# Shaping a nanobody for a DUF1876 protein

The target is a DUF1876 domain-containing protein from Micromonosporaceae, possibly just one domain of it. The site lies across strands and neighbouring loops, where acidic side chains mix with hydrophobic ones.

Target sequence: MTAMKRWNVEILIGEVDNRTYAEAQLYDEIRDDLVGTGQARLRPDEPDIPEIGDEIAVSRALSELGHRLLVAAAGDLEEATHHHVSLER

Starting nanobody: EVQLVESGGGLVQAGGSLRLSCAASGFTVSNRAMYWYRQAPGKEREWVAAIIVSGITFYADSVKGRFTISRDNSKNTVYLQMNSLKPEDTAVYYCNVRKPAGDSSVKDYWGQGTQVTVSS

This is the structural model for those sequences.
């Protein structure tokens, strides 16, 4: 047995109508609804560097995923302890 | 167990329309990015369309403006509406989902495919 666990996050990035969309999904065998999403708008007055839109959208997607994971942890703790739990950030 | 079953293919004249369905079981379609691919005889399988969890859709340049991917969460089904069909759209169409297969790997799941034939 290993002393480590490994999780996978898949990030999908696409562009539609001058916006970059990203989705970050945590792949967990038990839970299949942990997805964070983010977007970035490509503005005419900003540098036309595609990686910047990708970075912003992905950053926002990962931040949402992190928040959803924290909410999930609060729910798991309440279930295990039979008490209400608030995990503020 | 993940299963994908495509239907709705057939023979149609150029300029016509077809709607393909992909009925899924073993997972919830709204929790995954879902894809359509196609494969013409003697050619490599090529990506056609995607719908991601948020509902945003993406299309290959060759079908943009003619094909529309959608989903019906109550039926756990993904659709591909194909309009203005051309002979070059003739192919077997496959539905696809990517899911974890255990430690650190992600596996593609495919249906059996549905044949679309567009006559000139």
């Amino acid at each position: 047995m290993t002393a480590m666990k490994r999780w996978n996050v898949e990030i999908l990035i696409g562009e539609v109508d001058n916006r970059t969309y990203a989705e970050a999904q945590l792949y967990d065998e038990i839970r299949d609804d942990l997805v964070g999403t983010g977007q970035a708008r490509l503005r005419p007055d900003e540098p036309d560097i595609p990686e910047i839109g990708d970075e912003i959208a992905v950053s926002r997607a990962l931040s949402e995923l992190g928040h959803r994971l924290l909410v999930a942890a609060a729910g798991d703790l309440e279930e295990a302890t039979h008490h209400h739990v608030s995990l503020e950030r | 167990e993940v299963q994908l079953v495509e239907s709705g293919g057939g023979l149609v004249q150029a300029g016509g329309s077809l709607r393909l369905s992909c009925a899924a079981s073993g997972f919830t379609v709204s929790n995954r990015a879902m894809y359509w691919y196609r494969q013409a005889p003697g050619k490599e399988r090529e990506w056609v369309a995607a719908i991601i969890v948020s509902g945003i859709t993406f299309y290959a340049d060759s079908v943009k403006g003619r094909f529309t991917i959608s989903r019906d969460n109550s039926k756990n089904t993904v659709y591909l509406q194909m309009n203005s069909l051309k002979p070059e759209d003739t192919a077997v169409y496959y539905c696809n989902v990517r899911k974890p297969a255990g430690d650190s790997s992600v596996k593609d799941y495919w249906g059996q495919g549905t044949q679309v034939t567009v006559s000139s």

Numbering runs sequentially along each chain, without an antibody scheme. Every structure and change in binding described here is predicted, and none is measured. Each candidate carries two binder edits and is compared with the reference, the best design so far.

## 1. What does a methyl group more or a hydroxyl less do?

S54T alters a CDR2 serine that hydrogen-bonds to target Glu23 through backbone and side chain. S104A alters a CDR3 serine grazing target Arg6 and Asn8. The pair is expected to hurt badly, and no reliable pose emerges. Threonine's branch may crowd the Glu23 bonds, though either edit could be responsible.

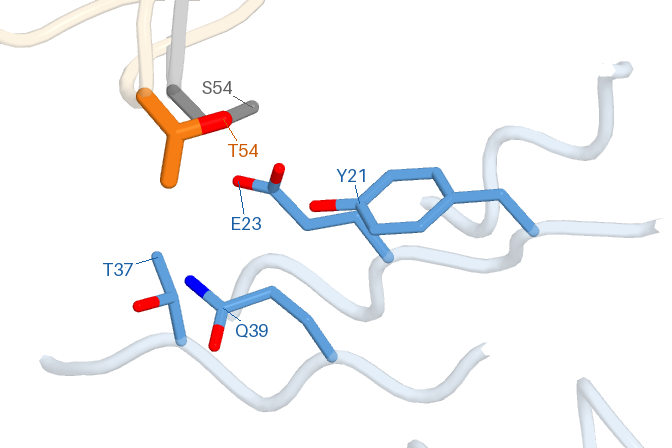
S54T near target Tyr21, Glu23, Thr37 and Gln39, with the old side chain gray, the new orange and the target blue. Here and below, any dashes link polar atoms that lie close in one sampled model; the discussion ignores those that don't recur across predictions.

## 2. Can threonine stand in for an aromatic ring?

F58T replaces the CDR2 ring lying against target Gly14, Glu15 and Val16, while S105L changes a CDR3 residue with no lasting contact. By the model, binding is far less likely, and the nanobody cannot be placed with confidence. Threonine is probably too small to cover that patch.

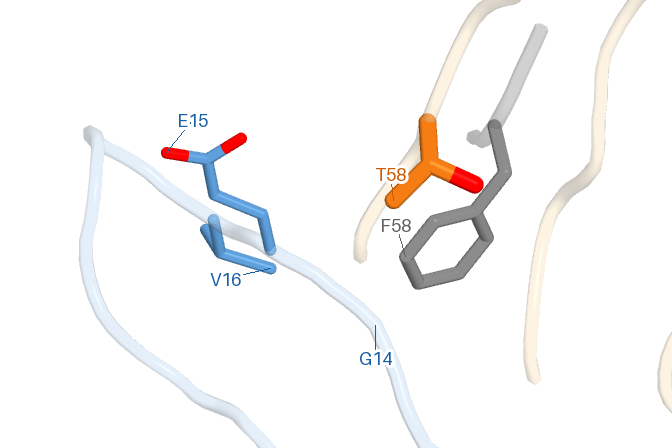
F58T beside target Gly14, Glu15 and Val16.

## 3. What if one residue shrinks and another grows?

I52V shortens a CDR2 side chain resting on target Glu23, and G102H enlarges a CDR3 glycine that brushes target Glu29. This is expected to hurt greatly. With no dependable pose, lost packing and lost loop flexibility are both possible explanations.

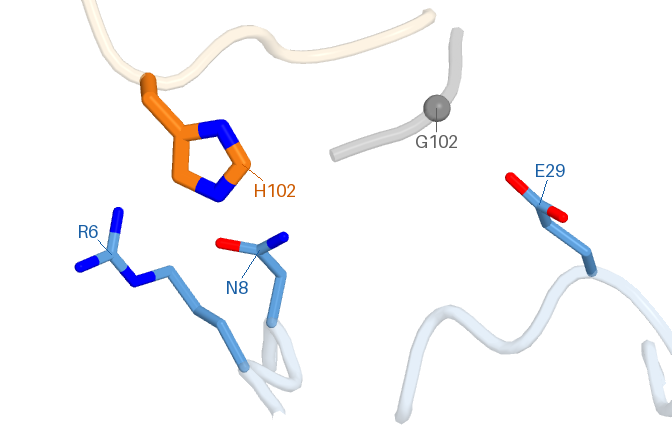
G102H, laid onto the earlier design's pose, near target Arg6, Asn8 and Glu29.

## 4. How does a lysine fare beside a glutamate?

I52K puts a positive charge where isoleucine meets target Glu23, and I56M replaces the isoleucine against target Tyr21. The candidate is much less likely to bind, by the model, and finds no convincing pose. Opposite charges need not pair well: burying lysine may cost more than it returns.

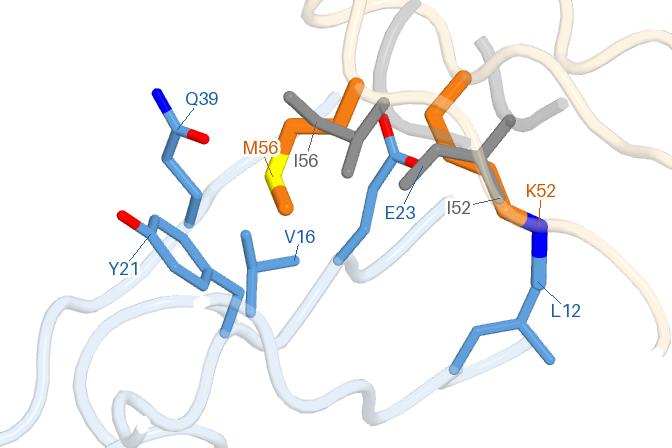
I52K and I56M among target Leu12, Val16, Tyr21, Glu23 and Gln39.

## 5. What comes of moving a branch and removing a side chain?

I52L reshapes the residue against target Glu23, and S104G strips the serine near target Arg6 and Asn8. Together they are expected to help, and the candidate becomes the reference. Leu52 also reaches target Leu12, and Gly104 makes a backbone hydrogen bond to target Asn8. Glycine may let CDR3 settle closer, but neither edit is tested alone.

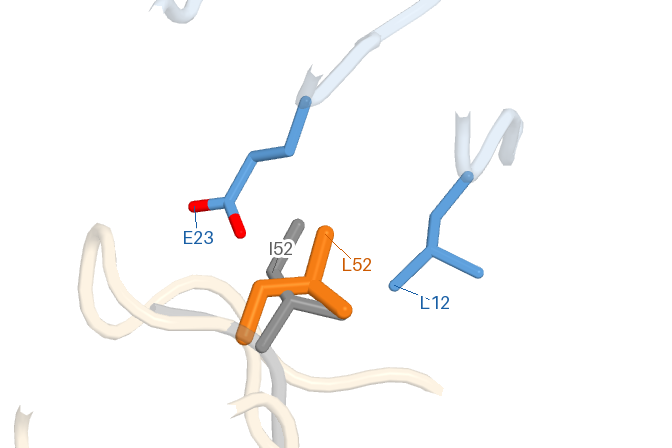
I52L beside target Leu12 and Glu23.

## 6. How does CDR1 respond to charge and bulk?

N31E replaces an asparagine that touches target Asp32 and bonds through its backbone to target Gln25. A33I enlarges an alanine just reaching target Leu12 and Gln25. The model makes binding far less likely and offers no trustworthy pose. Glutamate may repel the aspartate, or isoleucine may not fit.

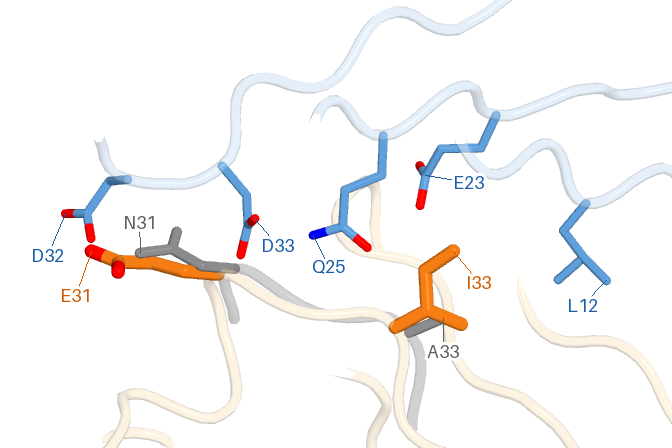
N31E and A33I near target Leu12, Glu23, Gln25, Asp32 and Asp33.

## 7. What happens when two side chains get shorter?

R32Q replaces an arginine lying along target Gln25, Tyr27 and Asp32 and bonding to the Asp32 backbone. V106A trims a valine against target Asn8 and Tyr27. These edits are expected to hurt. Gln32 keeps the backbone bond and adds another to Asp32 but loses the packing, and Ala106 retains only Tyr27. An extra bond apparently cannot repay the lost coverage.

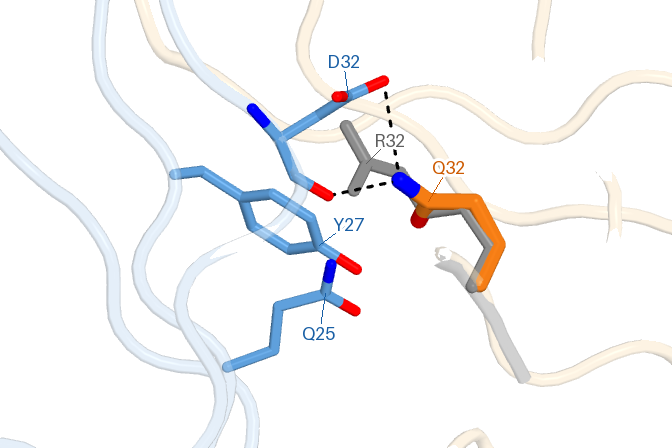
R32Q with target Gln25, Tyr27 and Asp32.

## 8. What do a longer polar arm and a proline bring?

S54Q extends the serine bonded to target Glu23, and D103P replaces a CDR3 aspartate with no persistent contact. The result is more likely to bind, by the model, and is the new reference. Gln54 keeps both Glu23 bonds, adds one to the target's Ala22 backbone and touches target Thr37. Pro103 only skims target Glu29, while binder Arg32 and Arg98 lose some packing. Glutamine's reach may explain the gain, as may removing an acid near an acidic surface.

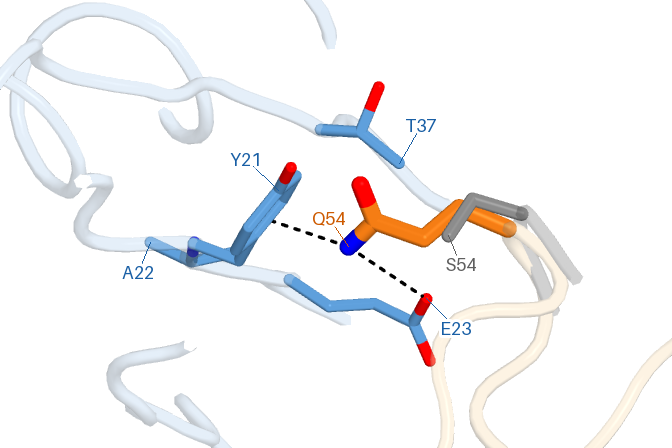
S54Q among target Tyr21, Ala22, Glu23 and Thr37.

## 9. Is there room for larger residues in CDR2?

L52R replaces the leucine against target Leu12 and Glu23. Q54Y replaces the glutamine bonded to target Ala22 and Glu23. A large loss in binding is expected, and no credible pose appears. Arginine may be hard to bury, and a rigid tyrosine is unlikely to reproduce glutamine's bonds.

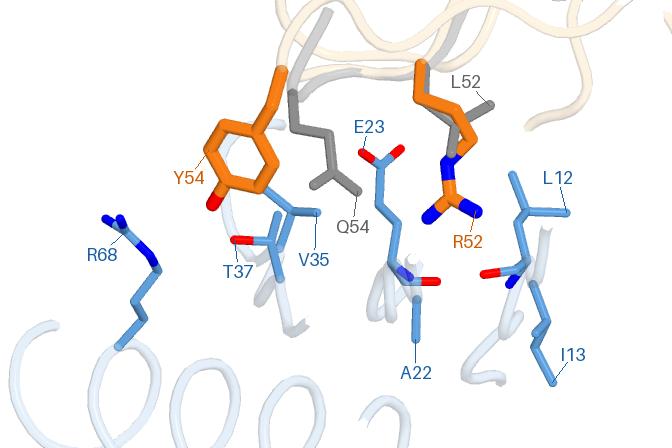
Q54Y and L52R, laid onto the earlier design's pose, near target Leu12, Ala22, Glu23, Val35 and Thr37.

## 10. What follows from trimming both CDR2 and CDR3?

I56V shortens the residue against target Val16 and Tyr21, and K99G removes a lysine that grazes target Tyr27. The model expects this to help, so both edits join the reference. Val56 keeps only Tyr21, Gly99 still grazes Tyr27, and Leu52 leaves target Leu12. The gains lie in CDR1: Thr28 forms two hydrogen bonds to target Asp32, and Asn31 touches target Asp33. The loops may have shifted together.

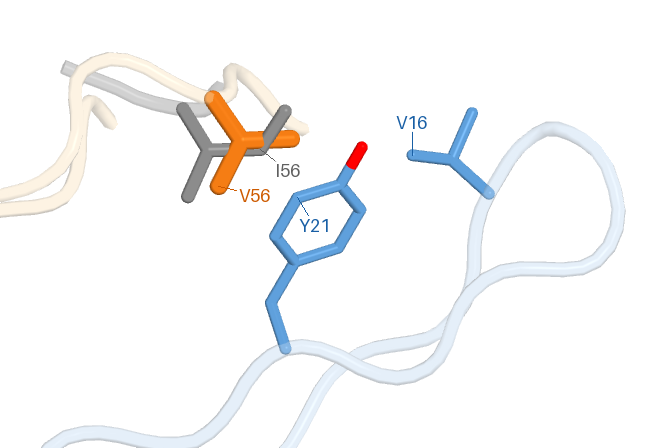
I56V beside target Val16 and Tyr21.

## 11. Can two phenylalanines turn polar?

F27K changes a CDR1 residue with only a light touch on target Asp32. F58H changes the ring covering target Gly14 to Val16. Binding becomes far less likely, by the model. Lys27 gains a salt bridge to Asp32, but His58 touches only Gly14. CDR1 makes some new contacts, yet Thr28 and Asn31 lose their bonds to Asp32. The salt bridge seems a poor trade for these losses.

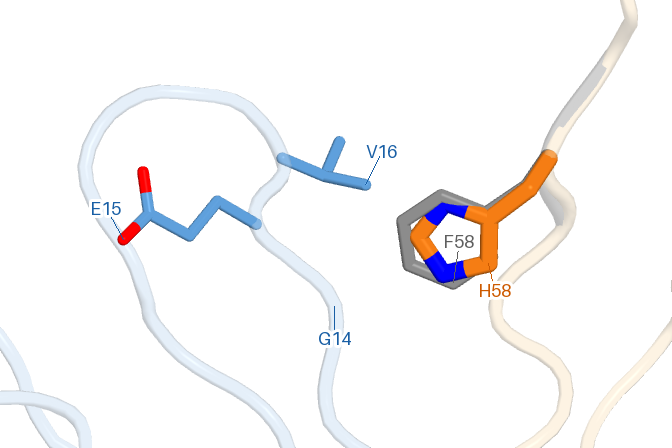
F58H beside target Gly14, Glu15 and Val16.

## 12. How much do exact shapes matter near the target's Glu23?

L52I restores isoleucine against target Glu23. V53A trims a valine that touches target Glu23, Val35 and Thr37 and bonds to Glu23 through its backbone. The model expects little difference, so the reference stays. Ile52 adds target Leu12, while Ala53 keeps only the backbone bond. That bond may matter more than valine's packing, unless the edits offset each other.

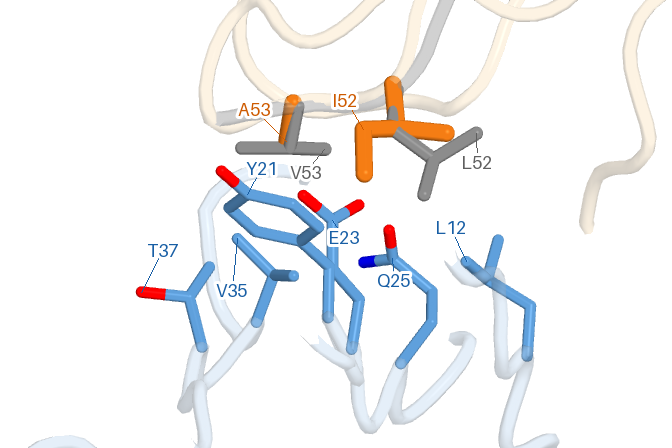
V53A and L52I among target Leu12, Tyr21, Glu23, Gln25, Val35 and Thr37.

## 13. Can CDR3 carry its positive charge elsewhere?

R98G removes an arginine that forms a salt bridge with target Glu10 and leans on target Tyr27. P103K replaces the proline skimming target Glu29. The exchange is expected to hurt. Gly98 hardly reaches Tyr27, and Lys103 meets target Trp7 and Asp28, which probably cannot make up for the missing salt bridge.

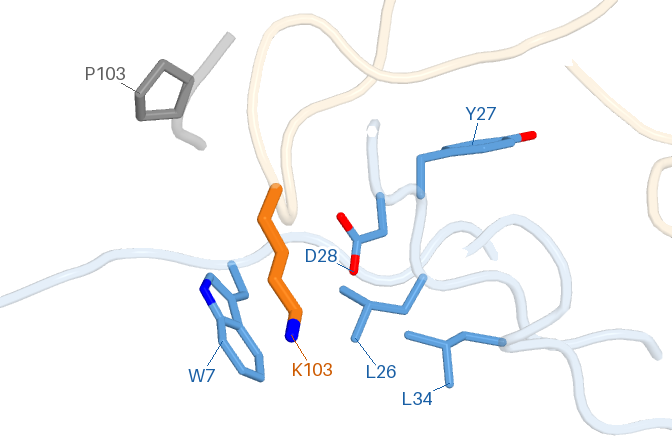
P103K near target Trp7, Leu26, Tyr27, Asp28 and Leu34, with the old binder laid onto the new pose.

## 14. Do charges matter where contact is light?

G99K restores lysine at a position grazing target Tyr27, and S105E puts an acid where serine brushes target Asn8. This candidate is less likely to bind, by the model. Both contacts stay light. Binder Leu52 and Phe58 gain some packing, but the CDR1 contacts acquired in candidate 10 vanish. That suggests Gly99 supports them indirectly, although Glu105 may share the blame.

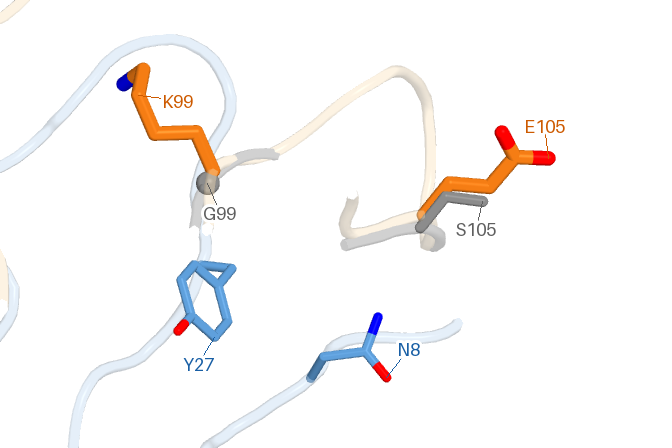
G99K and S105E near target Asn8 and Tyr27.

## 15. How does CDR3 behave with its proline and a glycine exchanged for other residues?

P100K replaces the proline against target Asp28 and Glu29, and G104A adds a methyl to the glycine bonded to target Asn8. The edits are expected to hurt. Both positions keep their contacts and Ala104 adds target Arg6, but binder Thr28 and Asn31 lose contacts with target Asp32. A change in CDR3's shape may be carrying over to CDR1.

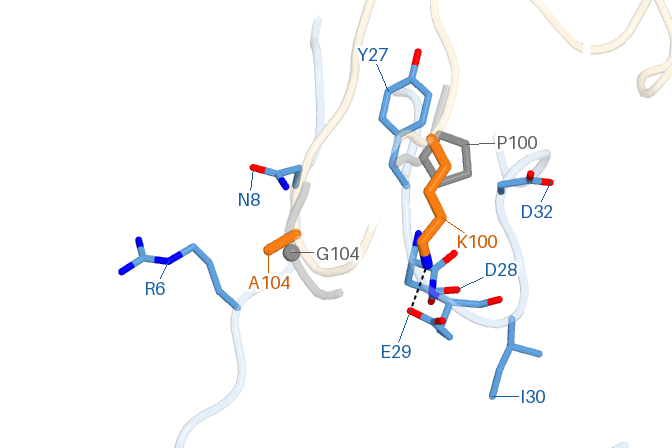
P100K and G104A near target Arg6, Asn8, Tyr27, Asp28, Glu29 and Asp32.

## 16. What do two conservative swaps do?

L52I again changes the residue against target Glu23, now with S105T at the serine brushing target Asn8. By the model, binding is about as likely as before, and the reference stands. Ile52 adds target Leu12, and Thr105 remains peripheral. Leucine and isoleucine look interchangeable, hinting that Gly104 mattered more in candidate 5.

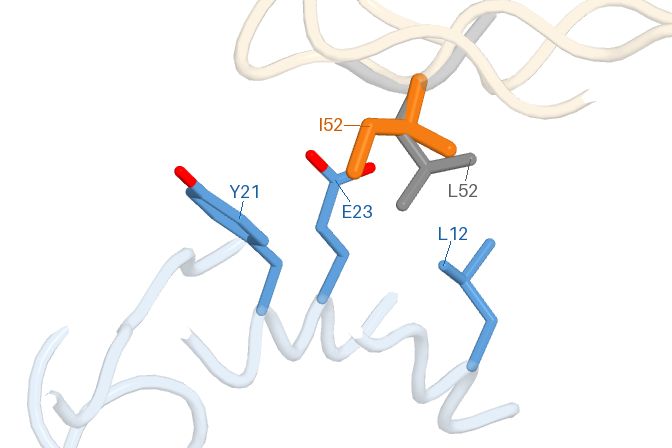
L52I with target Leu12, Tyr21 and Glu23.

## 17. What about a new hydroxyl and a longer hydrophobe?

A33S changes the alanine just reaching target Leu12, and V106L lengthens the valine against target Asn8 and Tyr27. The model expects the pair to hurt. Ser33 gains a hydrogen bond to target Glu23, and Leu106 adds target Glu10, so the contacts do not explain the decline.

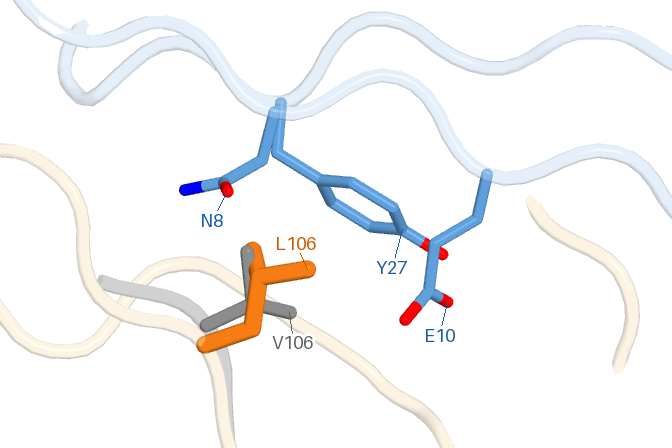
V106L beside target Asn8, Glu10 and Tyr27.

## What the predictions favor

The best design is candidate 10, carrying I52L, S54Q, I56V, K99G, D103P and S104G. By the model, it is far more likely to bind than the starting nanobody, and its interface is predicted with confidence.

Final sequence: EVQLVESGGGLVQAGGSLRLSCAASGFTVSNRAMYWYRQAPGKEREWVAAILVQGVTFYADSVKGRFTISRDNSKNTVYLQMNSLKPEDTAVYYCNVRGPAGPGSVKDYWGQGTQVTVSS

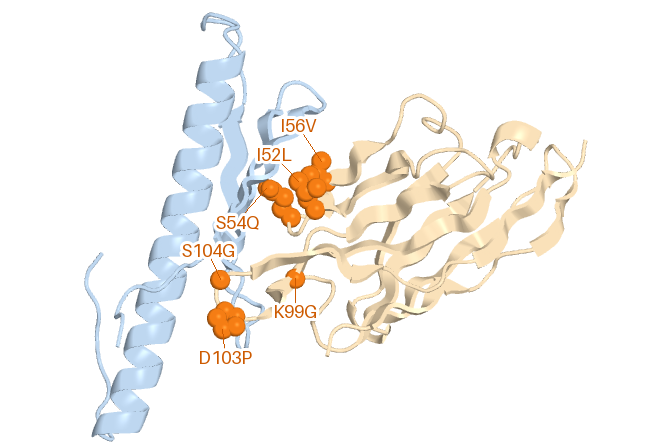
The final complex, with the target pale blue, the binder pale orange and side chains that differ from the start as orange spheres.

Because edits came in pairs, preferences at single positions are inferences. In CDR2, the predictions favor leucine or isoleucine at 52, backbone bonds from 53 and 54 to target Glu23, and a long, unbranched polar glutamine at 54. They also favor a compact hydrophobe at 56 against target Tyr21 and phenylalanine at 58 over target Gly14 to Val16.

In CDR1, they favor Thr28, Asn31 and Arg32 gathered around target Asp32, with a small alanine at 33. In CDR3, they favor Arg98 paired with target Glu10, glycines at 99 and 104, prolines at 100 and 103, and valine at 106 against target Asn8 and Tyr27.

They argue against positive charge at 52, threonine or tyrosine at 54, a smaller polar residue at 58, and acids at 31 or 105. Although the site is acidic, they give no support to adding positive charge freely, or to gaining a contact at the expense of those already in place.